Mutations in a nanobody designed against bacterial thioredoxin 1

Target, thioredoxin 1: MAMEQRYDEQQPAREDIDSLDGPVVLDFGTNWCGYCQASRGPVEEALADFPQVRHVMVEDGRGRPLGRSFGVKLWPTLVFLRDGQEVARLVRPTDPGAVRTALAGLGAGSASTD

Starting binder, a nanobody (VHH): QWQLVESGGGLVQAGGSLRLSCTASGFPISRYGMGWYRQTAGNEREWVAFIGIDGRAYYADSVKGRFTISRDNAKNTVYLQMNSLKPEDTAVYYCATEASSRDSPPSWGQGTPVTVSS

This is the structural model for those sequences.
Amino acid sequence: MAMEQRYDEQQPAREDIDSLDGPVVLDFGTNWCGYCQASRGPVEEALADFPQVRHVMVEDGRGRPLGRSFGVKLWPTLVFLRDGQEVARLVRPTDPGAVRTALAGLGAGSASTD
Amino acid sequence: QWQLVESGGGLVQAGGSLRLSCTASGFPISRYGMGWYRQTAGNEREWVAFIGIDGRAYYADSVKGRFTISRDNAKNTVYLQMNSLKPEDTAVYYCATEASSRDSPPSWGQGTPVTVSS
């Protein structure tokens, strides 16, 4: 497991996020947050089943308004977006099953299959 | 003023054990998750272990089964019991509060060096 995935200090504008098409998971946290470290494995495991979903890791903190605009209070918080609209969120996930369920709810990988 | 002070580091032979302590002052650790990190020269700090407010513990794969994190809220202290030490465990070990929200200040200790000789 590589340690190279990191929360990005550069923040997308909320306007840009709201205009995204398709399935996105915004992952708010910090690179030194213990709960963020604990959730990394389960989140990566679940995302492996949904390669079409864009995982955007955004650092939250002072002077970083995007997380505040989504009402993020605890890290990590995963916000599941479809076409810029929040359809679910998870706080401090440690169960890949819960993450997988939320990803399936985006309809990203299975909506057209019977 | 929030402070964390690590202690218990030192020189130990491979296969040995050490117990690190981290005592907080200026705030109660009962309100925060607590973690241990380690760092070798020229590298980024590496997460080692984390214990939540609820007492659940989490470990990096490299230390799982050998290290145990615990907390004693009454003593305002978090511990890292390190057993079956390997030369690869040589690092400066840091205690940290969780950075759990934008209103939680990050806080790091000064570090305690651990050397595991072969």

Residues were numbered sequentially along each chain, without an antibody scheme. On one side of the site, target Trp32, Gly34, Tyr35, Gln37 and Ala38 met the binder's framework, CDR2 and parts of CDR3. On the other, the middle of CDR3 reached target Asp60, Gly61, Arg68, Val72 and Trp75. All structures and effects described here were computed from predicted interfaces, and none was measured. Each candidate was compared with the parent sequence, the best design up to that point.

The variant carrying p.Glu98Gln, p.Ser100Val and p.Arg102Asp was predicted to have reduced affinity and was discarded. In the parent sequence, binder Glu98 and Arg102 formed salt bridges with target Arg92 and Asp60, respectively. The mutations neutralized one charge and reversed the other, which may explain the decline, but the candidate could not be placed reliably on the target.

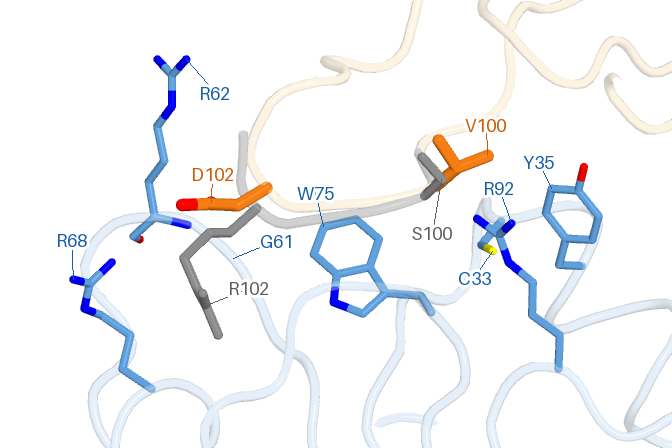
Close-up of p.Arg102Asp and p.Ser100Val, with old side chains in gray, new ones in orange and target residues, including Arg68, Trp75 and Arg92, in blue. The close-ups each come from a single predicted structure, whose polar contacts are dashed; a bond that most other predictions lack is treated as absent in the text.

The binder was next modified through p.Phe50Tyr and p.Arg102Pro, and its predicted affinity fell. Binder Phe50 had rested against target Gly34 and Tyr35, where an added hydroxyl might fit poorly, and proline lacked the charge and reach of Arg102. No dependable model of the complex emerged to distinguish these explanations, and the parent sequence stood.

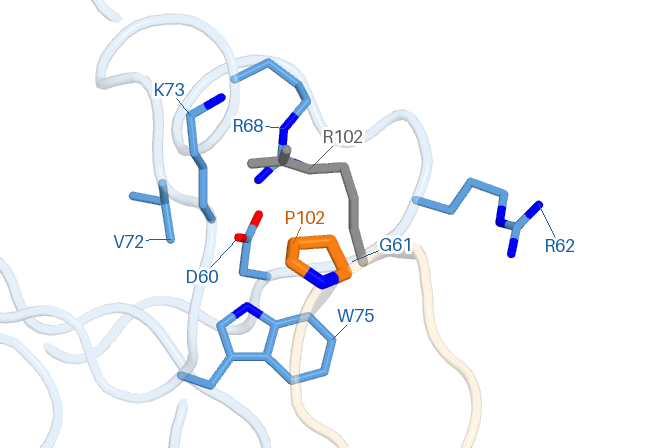
Close-up of p.Arg102Pro with target Asp60, Arg68 and Trp75.

With p.Ser100Pro and p.Ser101Thr present, the binder's hold on the target was expected to stay about the same, and neither was kept. Proline, which has no backbone NH, lost the hydrogen bond from binder position 100 to target Trp75, and Thr101 found no stable partner. Binder Trp108 also left target Trp32, but new contacts from binder Arg102 to target Gly61 and Lys73 may have compensated.

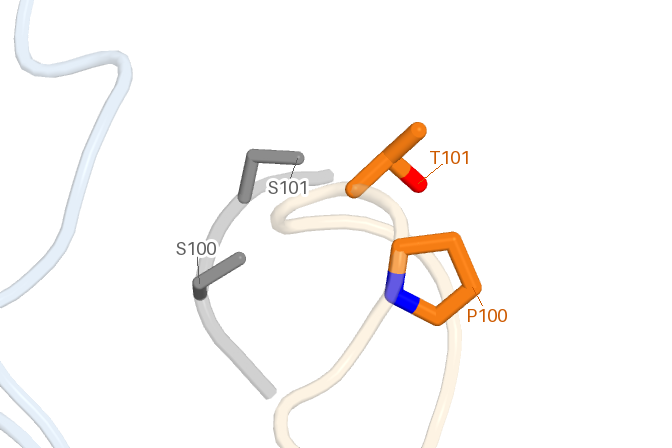
Close-up of p.Ser100Pro and p.Ser101Thr, with the old binder superimposed on the new pose.

According to the model, p.Pro28Ser, p.Ser100Gly and p.Arg102Trp likely enhanced binding, and all three entered the parent sequence. Binder Trp102 gave up the salt bridge to target Asp60 but lay against Gly61, Arg62, Arg68, Lys73 and Trp75, with a backbone hydrogen bond to Lys73. A broad, neutral ring plausibly suited this basic patch better than arginine, whose charge had sat close to target Arg68. Binder Gly100 kept the backbone bond to target Trp75, and both it and Ala99 gained one to target Arg92. Binder position 28 made no lasting contact before or after.

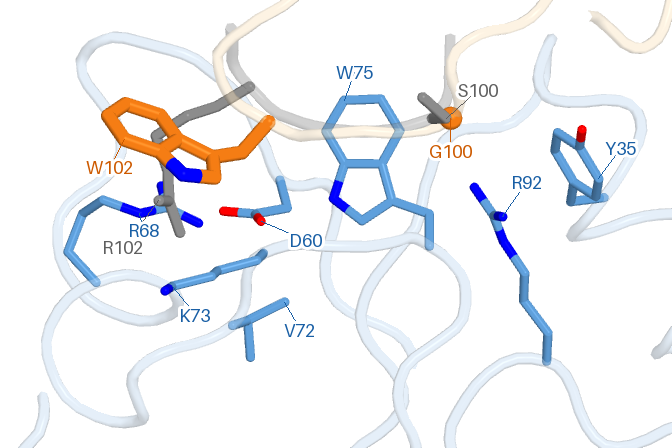
Close-up of p.Arg102Trp and p.Ser100Gly with target Arg68, Lys73, Trp75 and Arg92.

The combination of p.Phe50Met, p.Ala99Pro and p.Ser101Thr was modelled as affinity-enhancing and was carried forward. Binder Met50 covered target Gly34 and Tyr35 as phenylalanine had, and Pro99 retained the backbone bond to target Arg92, perhaps while stiffening the loop. Binder Thr101, a methyl group larger than serine, now packed against target Leu74, and binder Tyr58 regained contact with target Thr94. The individual contributions were not isolated.

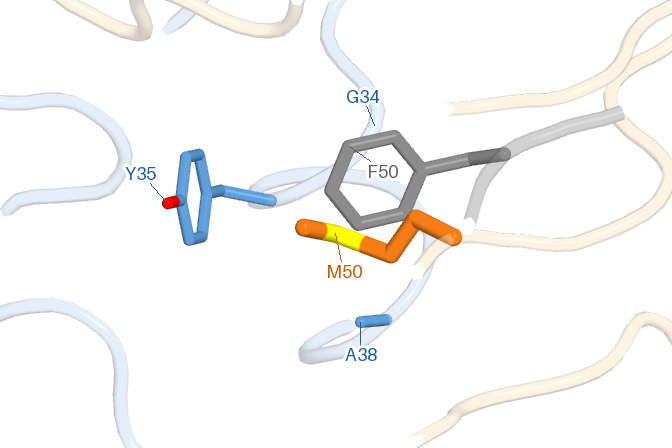
Close-up of p.Phe50Met with target Gly34, Tyr35 and Ala38.

When the binder received p.Gly33Phe and p.Gly100Arg, its computed affinity fell sharply, and both were dropped. Binder Gly33 in CDR1 had only grazed target Tyr35, whereas Gly100 had bonded through its backbone to target Trp75 and Arg92. Large side chains may have crowded these close approaches, although the complex was too uncertain to show it.

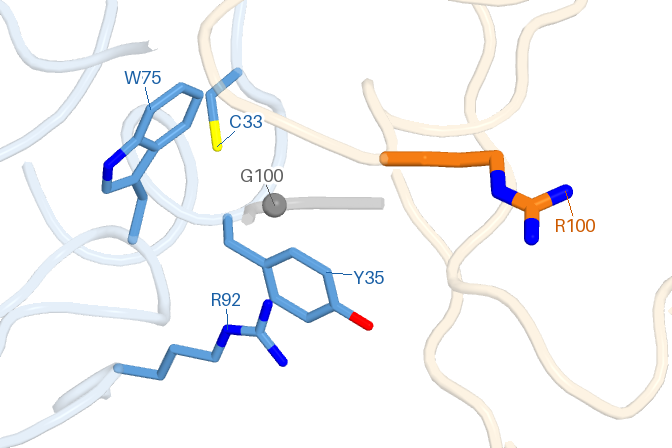
Close-up of p.Gly100Arg, superimposed on the earlier design's pose, with target Cys33, Tyr35, Trp75 and Arg92.

With the reversions p.Met50Phe and p.Trp102Arg, the binder's hold was predicted to loosen greatly, so the parent sequence was retained. Binder position 50 kept the same partners. Arg102 recovered the salt bridge to target Asp60 but again lay near target Arg68 and lacked tryptophan's contacts with Arg62 and Lys73, while binder Asp103 lost its backbone bond to target Arg62. The contacts pointed to position 102, without excluding a cost at position 50.

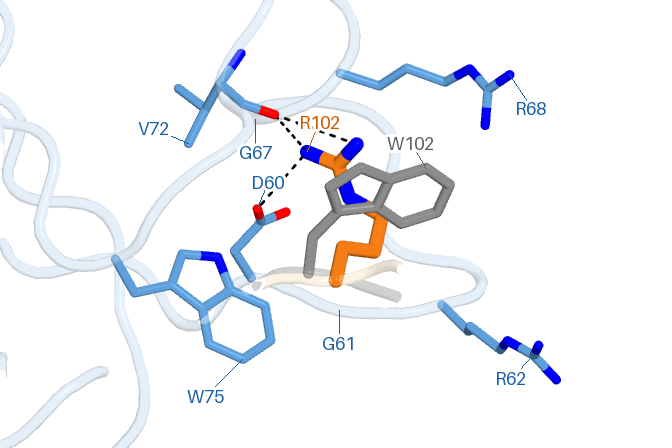
Close-up of p.Trp102Arg with target Asp60, Arg62, Arg68 and Trp75.

The model indicated that p.Tyr58Ala and p.Glu98Thr likely diminished binding, and they were set aside. Binder Ala58 still touched target Ala38 but no longer reached Thr94. Binder Thr98 lay against target Gly34 without glutamate's hydrogen bond to that backbone or its packing against Tyr35. Binder Tyr37 also lost its bond to target Gly34. The shorter side chains appeared to leave this side of the site less well filled.

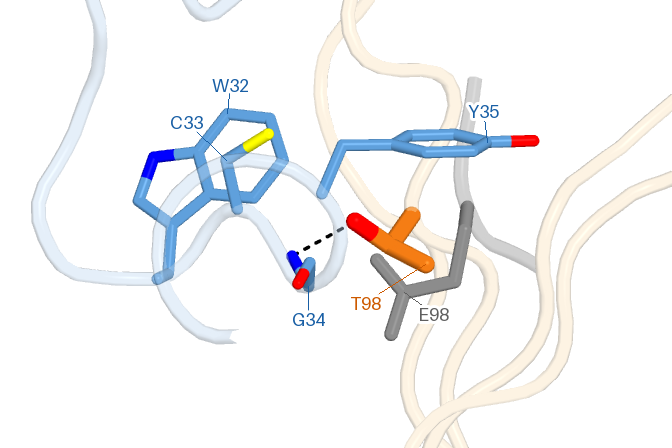
Close-up of p.Glu98Thr with target Trp32, Cys33, Gly34 and Tyr35.

Together, p.Gly52Asp and p.Pro105Glu were predicted to enhance affinity, and this candidate became the parent sequence. Binder Asp52, like the glycine before it, only brushed target Tyr35, and position 105 had no persistent contact in either form. Both mutations added negative charge opposite a site with several basic residues, but the direct contacts did not explain the gain.

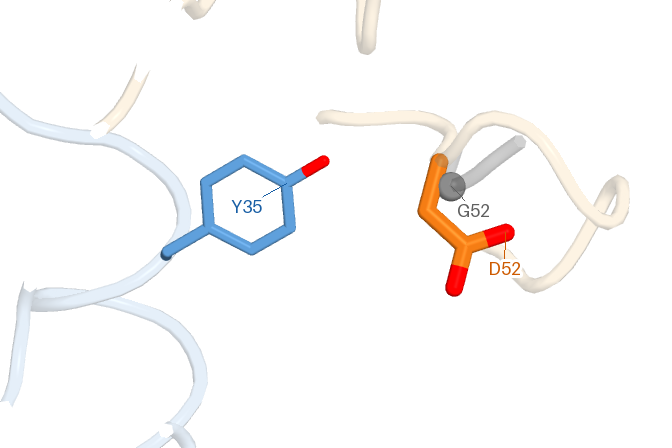
Close-up of p.Gly52Asp with target Tyr35.

Modification through p.Gly33Pro and p.Gly100Ala lowered the predicted affinity and was not retained. Binder Pro33 gained packing against target Tyr35, while binder Glu98 lost its own and binder Tyr37 lost its bond to target Gly34. Binder Ala100 made neither of glycine's backbone bonds to target Trp75 and Arg92, suggesting that the added methyl group, the proline or both had shifted CDR3.

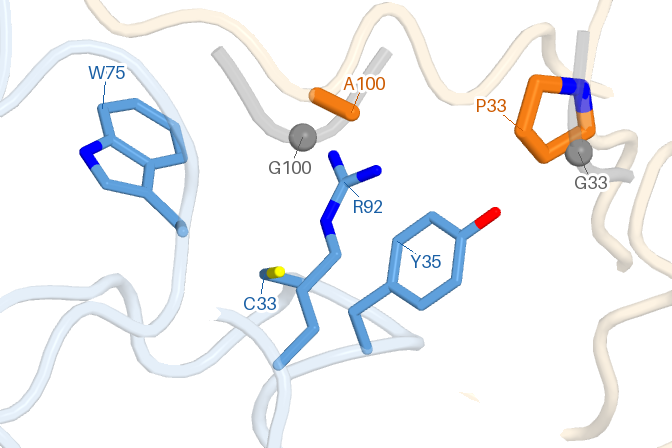
Close-up of p.Gly100Ala and p.Gly33Pro with target Tyr35, Trp75 and Arg92.

Once p.Gly33Tyr, p.Gly100Tyr and p.Trp102Tyr were present, the binder's hold was expected to weaken greatly, and the candidate was discarded. Two glycines had given way to bulky rings, and a smaller ring replaced the indole that had spanned target Arg62, Arg68, Lys73 and Trp75. Crowding and lost coverage were both plausible, but no reliable binding arrangement was obtained.

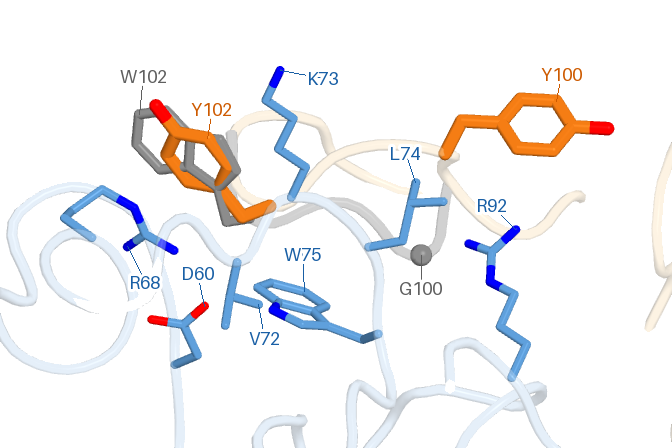
Close-up of p.Trp102Tyr and p.Gly100Tyr with target Arg68, Lys73, Trp75 and Arg92.

By the model's account, p.Met50Phe, p.Thr101Ser and p.Trp102Arg likely diminished binding by a wide margin, and none was kept. Binder Arg102 paired with target Asp60 and bonded to the backbones of Gly61, Arg64, Val72 and Lys73, yet sat beside the like charge of target Arg68. Binder Ser101 lost the packing against target Leu74, and although Phe50 kept its partners, binder Tyr37 and Trp47 lost contacts with target Gly34. The extra polar bonds apparently did not repay these costs.

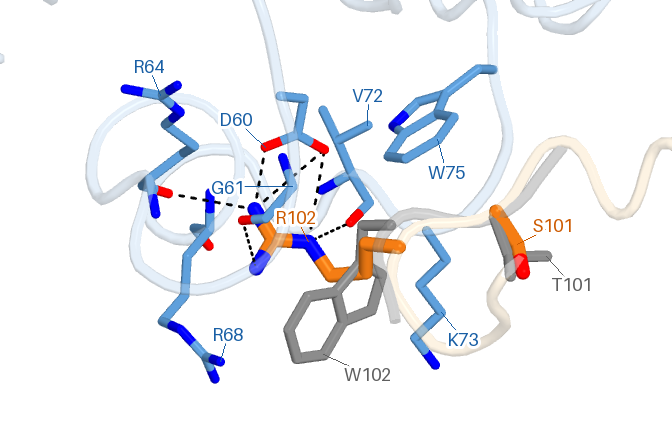
Close-up of p.Trp102Arg and p.Thr101Ser with target Asp60, Arg64, Arg68 and Lys73.

The variant with p.Asp52Ala, p.Tyr58Phe and p.Thr101Pro was computed to have much lower affinity and was rejected. Packing looked adequate, with binder Ala52 against target Tyr35, Phe58 against target Ala38 and Thr94, and Pro101 against target Lys73, Leu74 and Trp75. However, binder Gly100 lost its backbone bonds and Trp102 drew away from target Arg62. Proline may have distorted the loop around it, and removing the charge at position 52 may also have mattered.

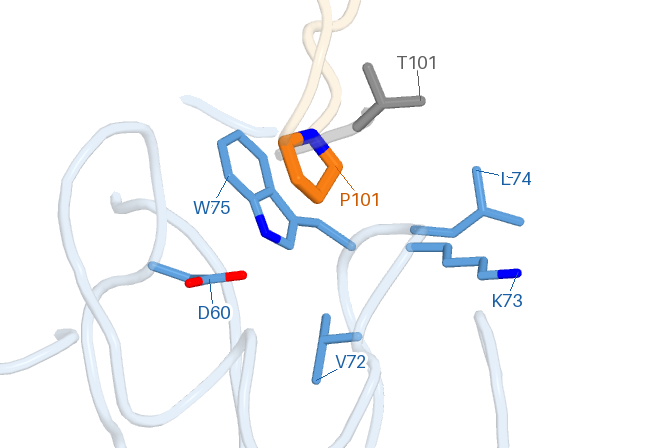
Close-up of p.Thr101Pro with target Lys73, Leu74 and Trp75.

The binder was altered through p.Tyr58Lys, p.Glu98Phe and p.Gly100Leu, and its modelled affinity dropped steeply, leaving the parent sequence unchanged. Binder Lys58 preserved the contacts with target Ala38 and Thr94. Binder Phe98 covered target Gly34 and Tyr35 but could not supply glutamate's hydrogen bond, and Leu100 lost the backbone bonds to target Trp75 and Arg92. Hydrophobic bulk seemed a poor substitute for those polar links.

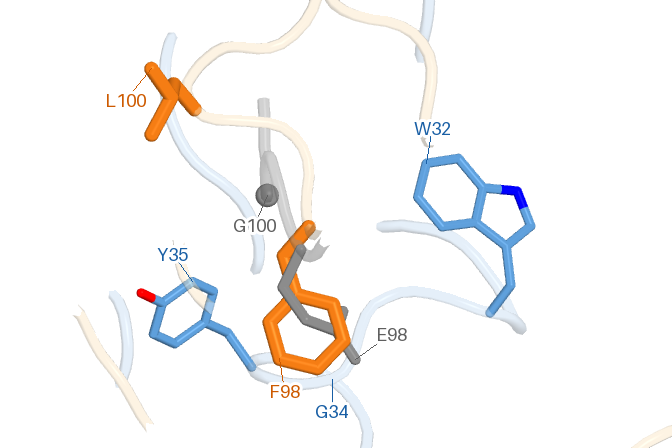
Close-up of p.Gly100Leu and p.Glu98Phe with target Trp32, Gly34 and Tyr35, the old binder superimposed on the new pose.

With p.Met50Ile, p.Gly100Tyr and p.Asp103Trp in place, the hold on the target was predicted to loosen greatly, and these were not adopted. Binder Ile50 still met target Gly34 and Tyr35, and Trp103 kept the backbone bond to target Arg62. Binder Tyr100 merely skimmed target Trp75 and Arg92, making the loss of its backbone bonds the most evident possible cause.

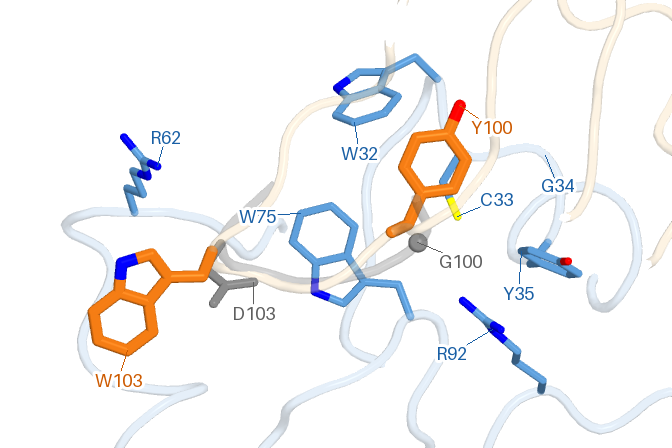
Close-up of p.Gly100Tyr and p.Asp103Trp with target Tyr35, Arg62, Trp75 and Arg92.

The model suggested that p.Met50Phe, p.Pro99Tyr and p.Trp102Arg likely weakened binding severely, and the parent sequence stood. Binder Tyr99 made a backbone bond to target Arg92 and Phe50 kept its partners, while binder Trp47 lost contact with target Gly34. Binder Arg102 again paired with target Asp60, lay near Arg68 and lost the packing against Arg62. Because every return to arginine came with p.Met50Phe, their effects could not be separated.

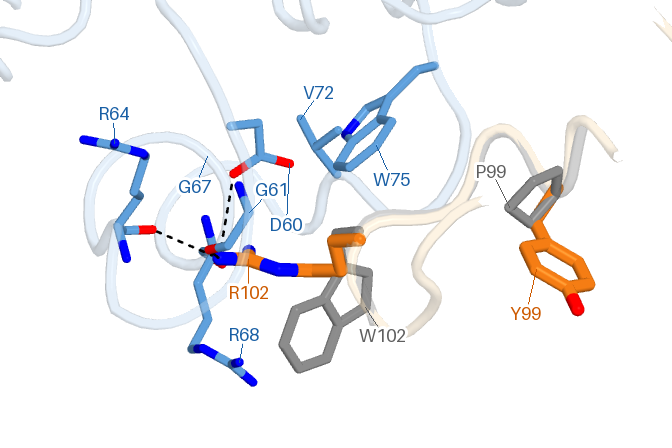
Close-up of p.Trp102Arg and p.Pro99Tyr with target Asp60, Gly61, Arg68 and Trp75.

The best design carried p.Pro28Ser, p.Phe50Met, p.Gly52Asp, p.Ala99Pro, p.Ser100Gly, p.Ser101Thr, p.Arg102Trp and p.Pro105Glu. It was predicted to bind far better than the starting nanobody, with moderate confidence in its interface.

Final sequence: QWQLVESGGGLVQAGGSLRLSCTASGFSISRYGMGWYRQTAGNEREWVAMIDIDGRAYYADSVKGRFTISRDNAKNTVYLQMNSLKPEDTAVYYCATEPGTWDSEPSWGQGTPVTVSS

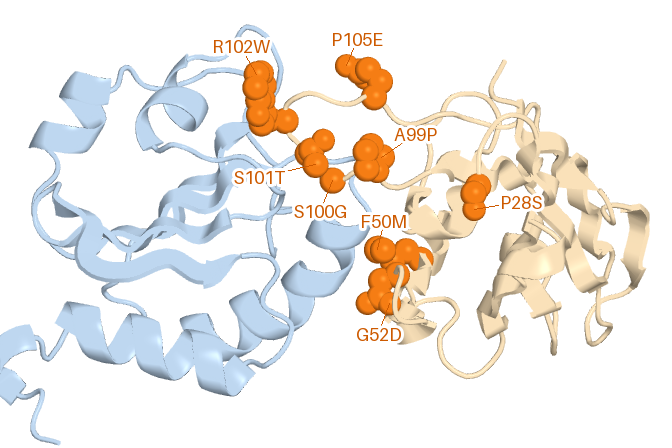
The final complex, with the target in pale blue, the binder in pale orange and side chains that differ from the start as orange spheres.

Overall, the predictions favored a CDR3 lying closely along target Lys73 to Trp75. The preferred binder residues were glycine at 100 for backbone bonds to target Trp75 and Arg92, threonine at 101 against target Leu74, and a large, neutral tryptophan at 102 among target Arg62, Arg68, Lys73 and Trp75. Around target Gly34 and Tyr35, they favored a flexible, hydrophobic methionine at binder position 50 and a hydrogen-bonding glutamate at 98, with a side chain at 58 long enough to reach target Thr94. Binder Tyr37, Glu44, Trp47 and Pro106 supported the interface but were never varied, and acidic residues at 52 and 105 were favored jointly for no clear structural reason. The predictions disfavored candidates that replaced binder Gly100, especially with a bulky residue, enlarged Gly33, placed proline at 101, shortened both 58 and 98, or restored Arg102 with Phe50. Since mutations were always tested in combination, each single-position preference remained an inference.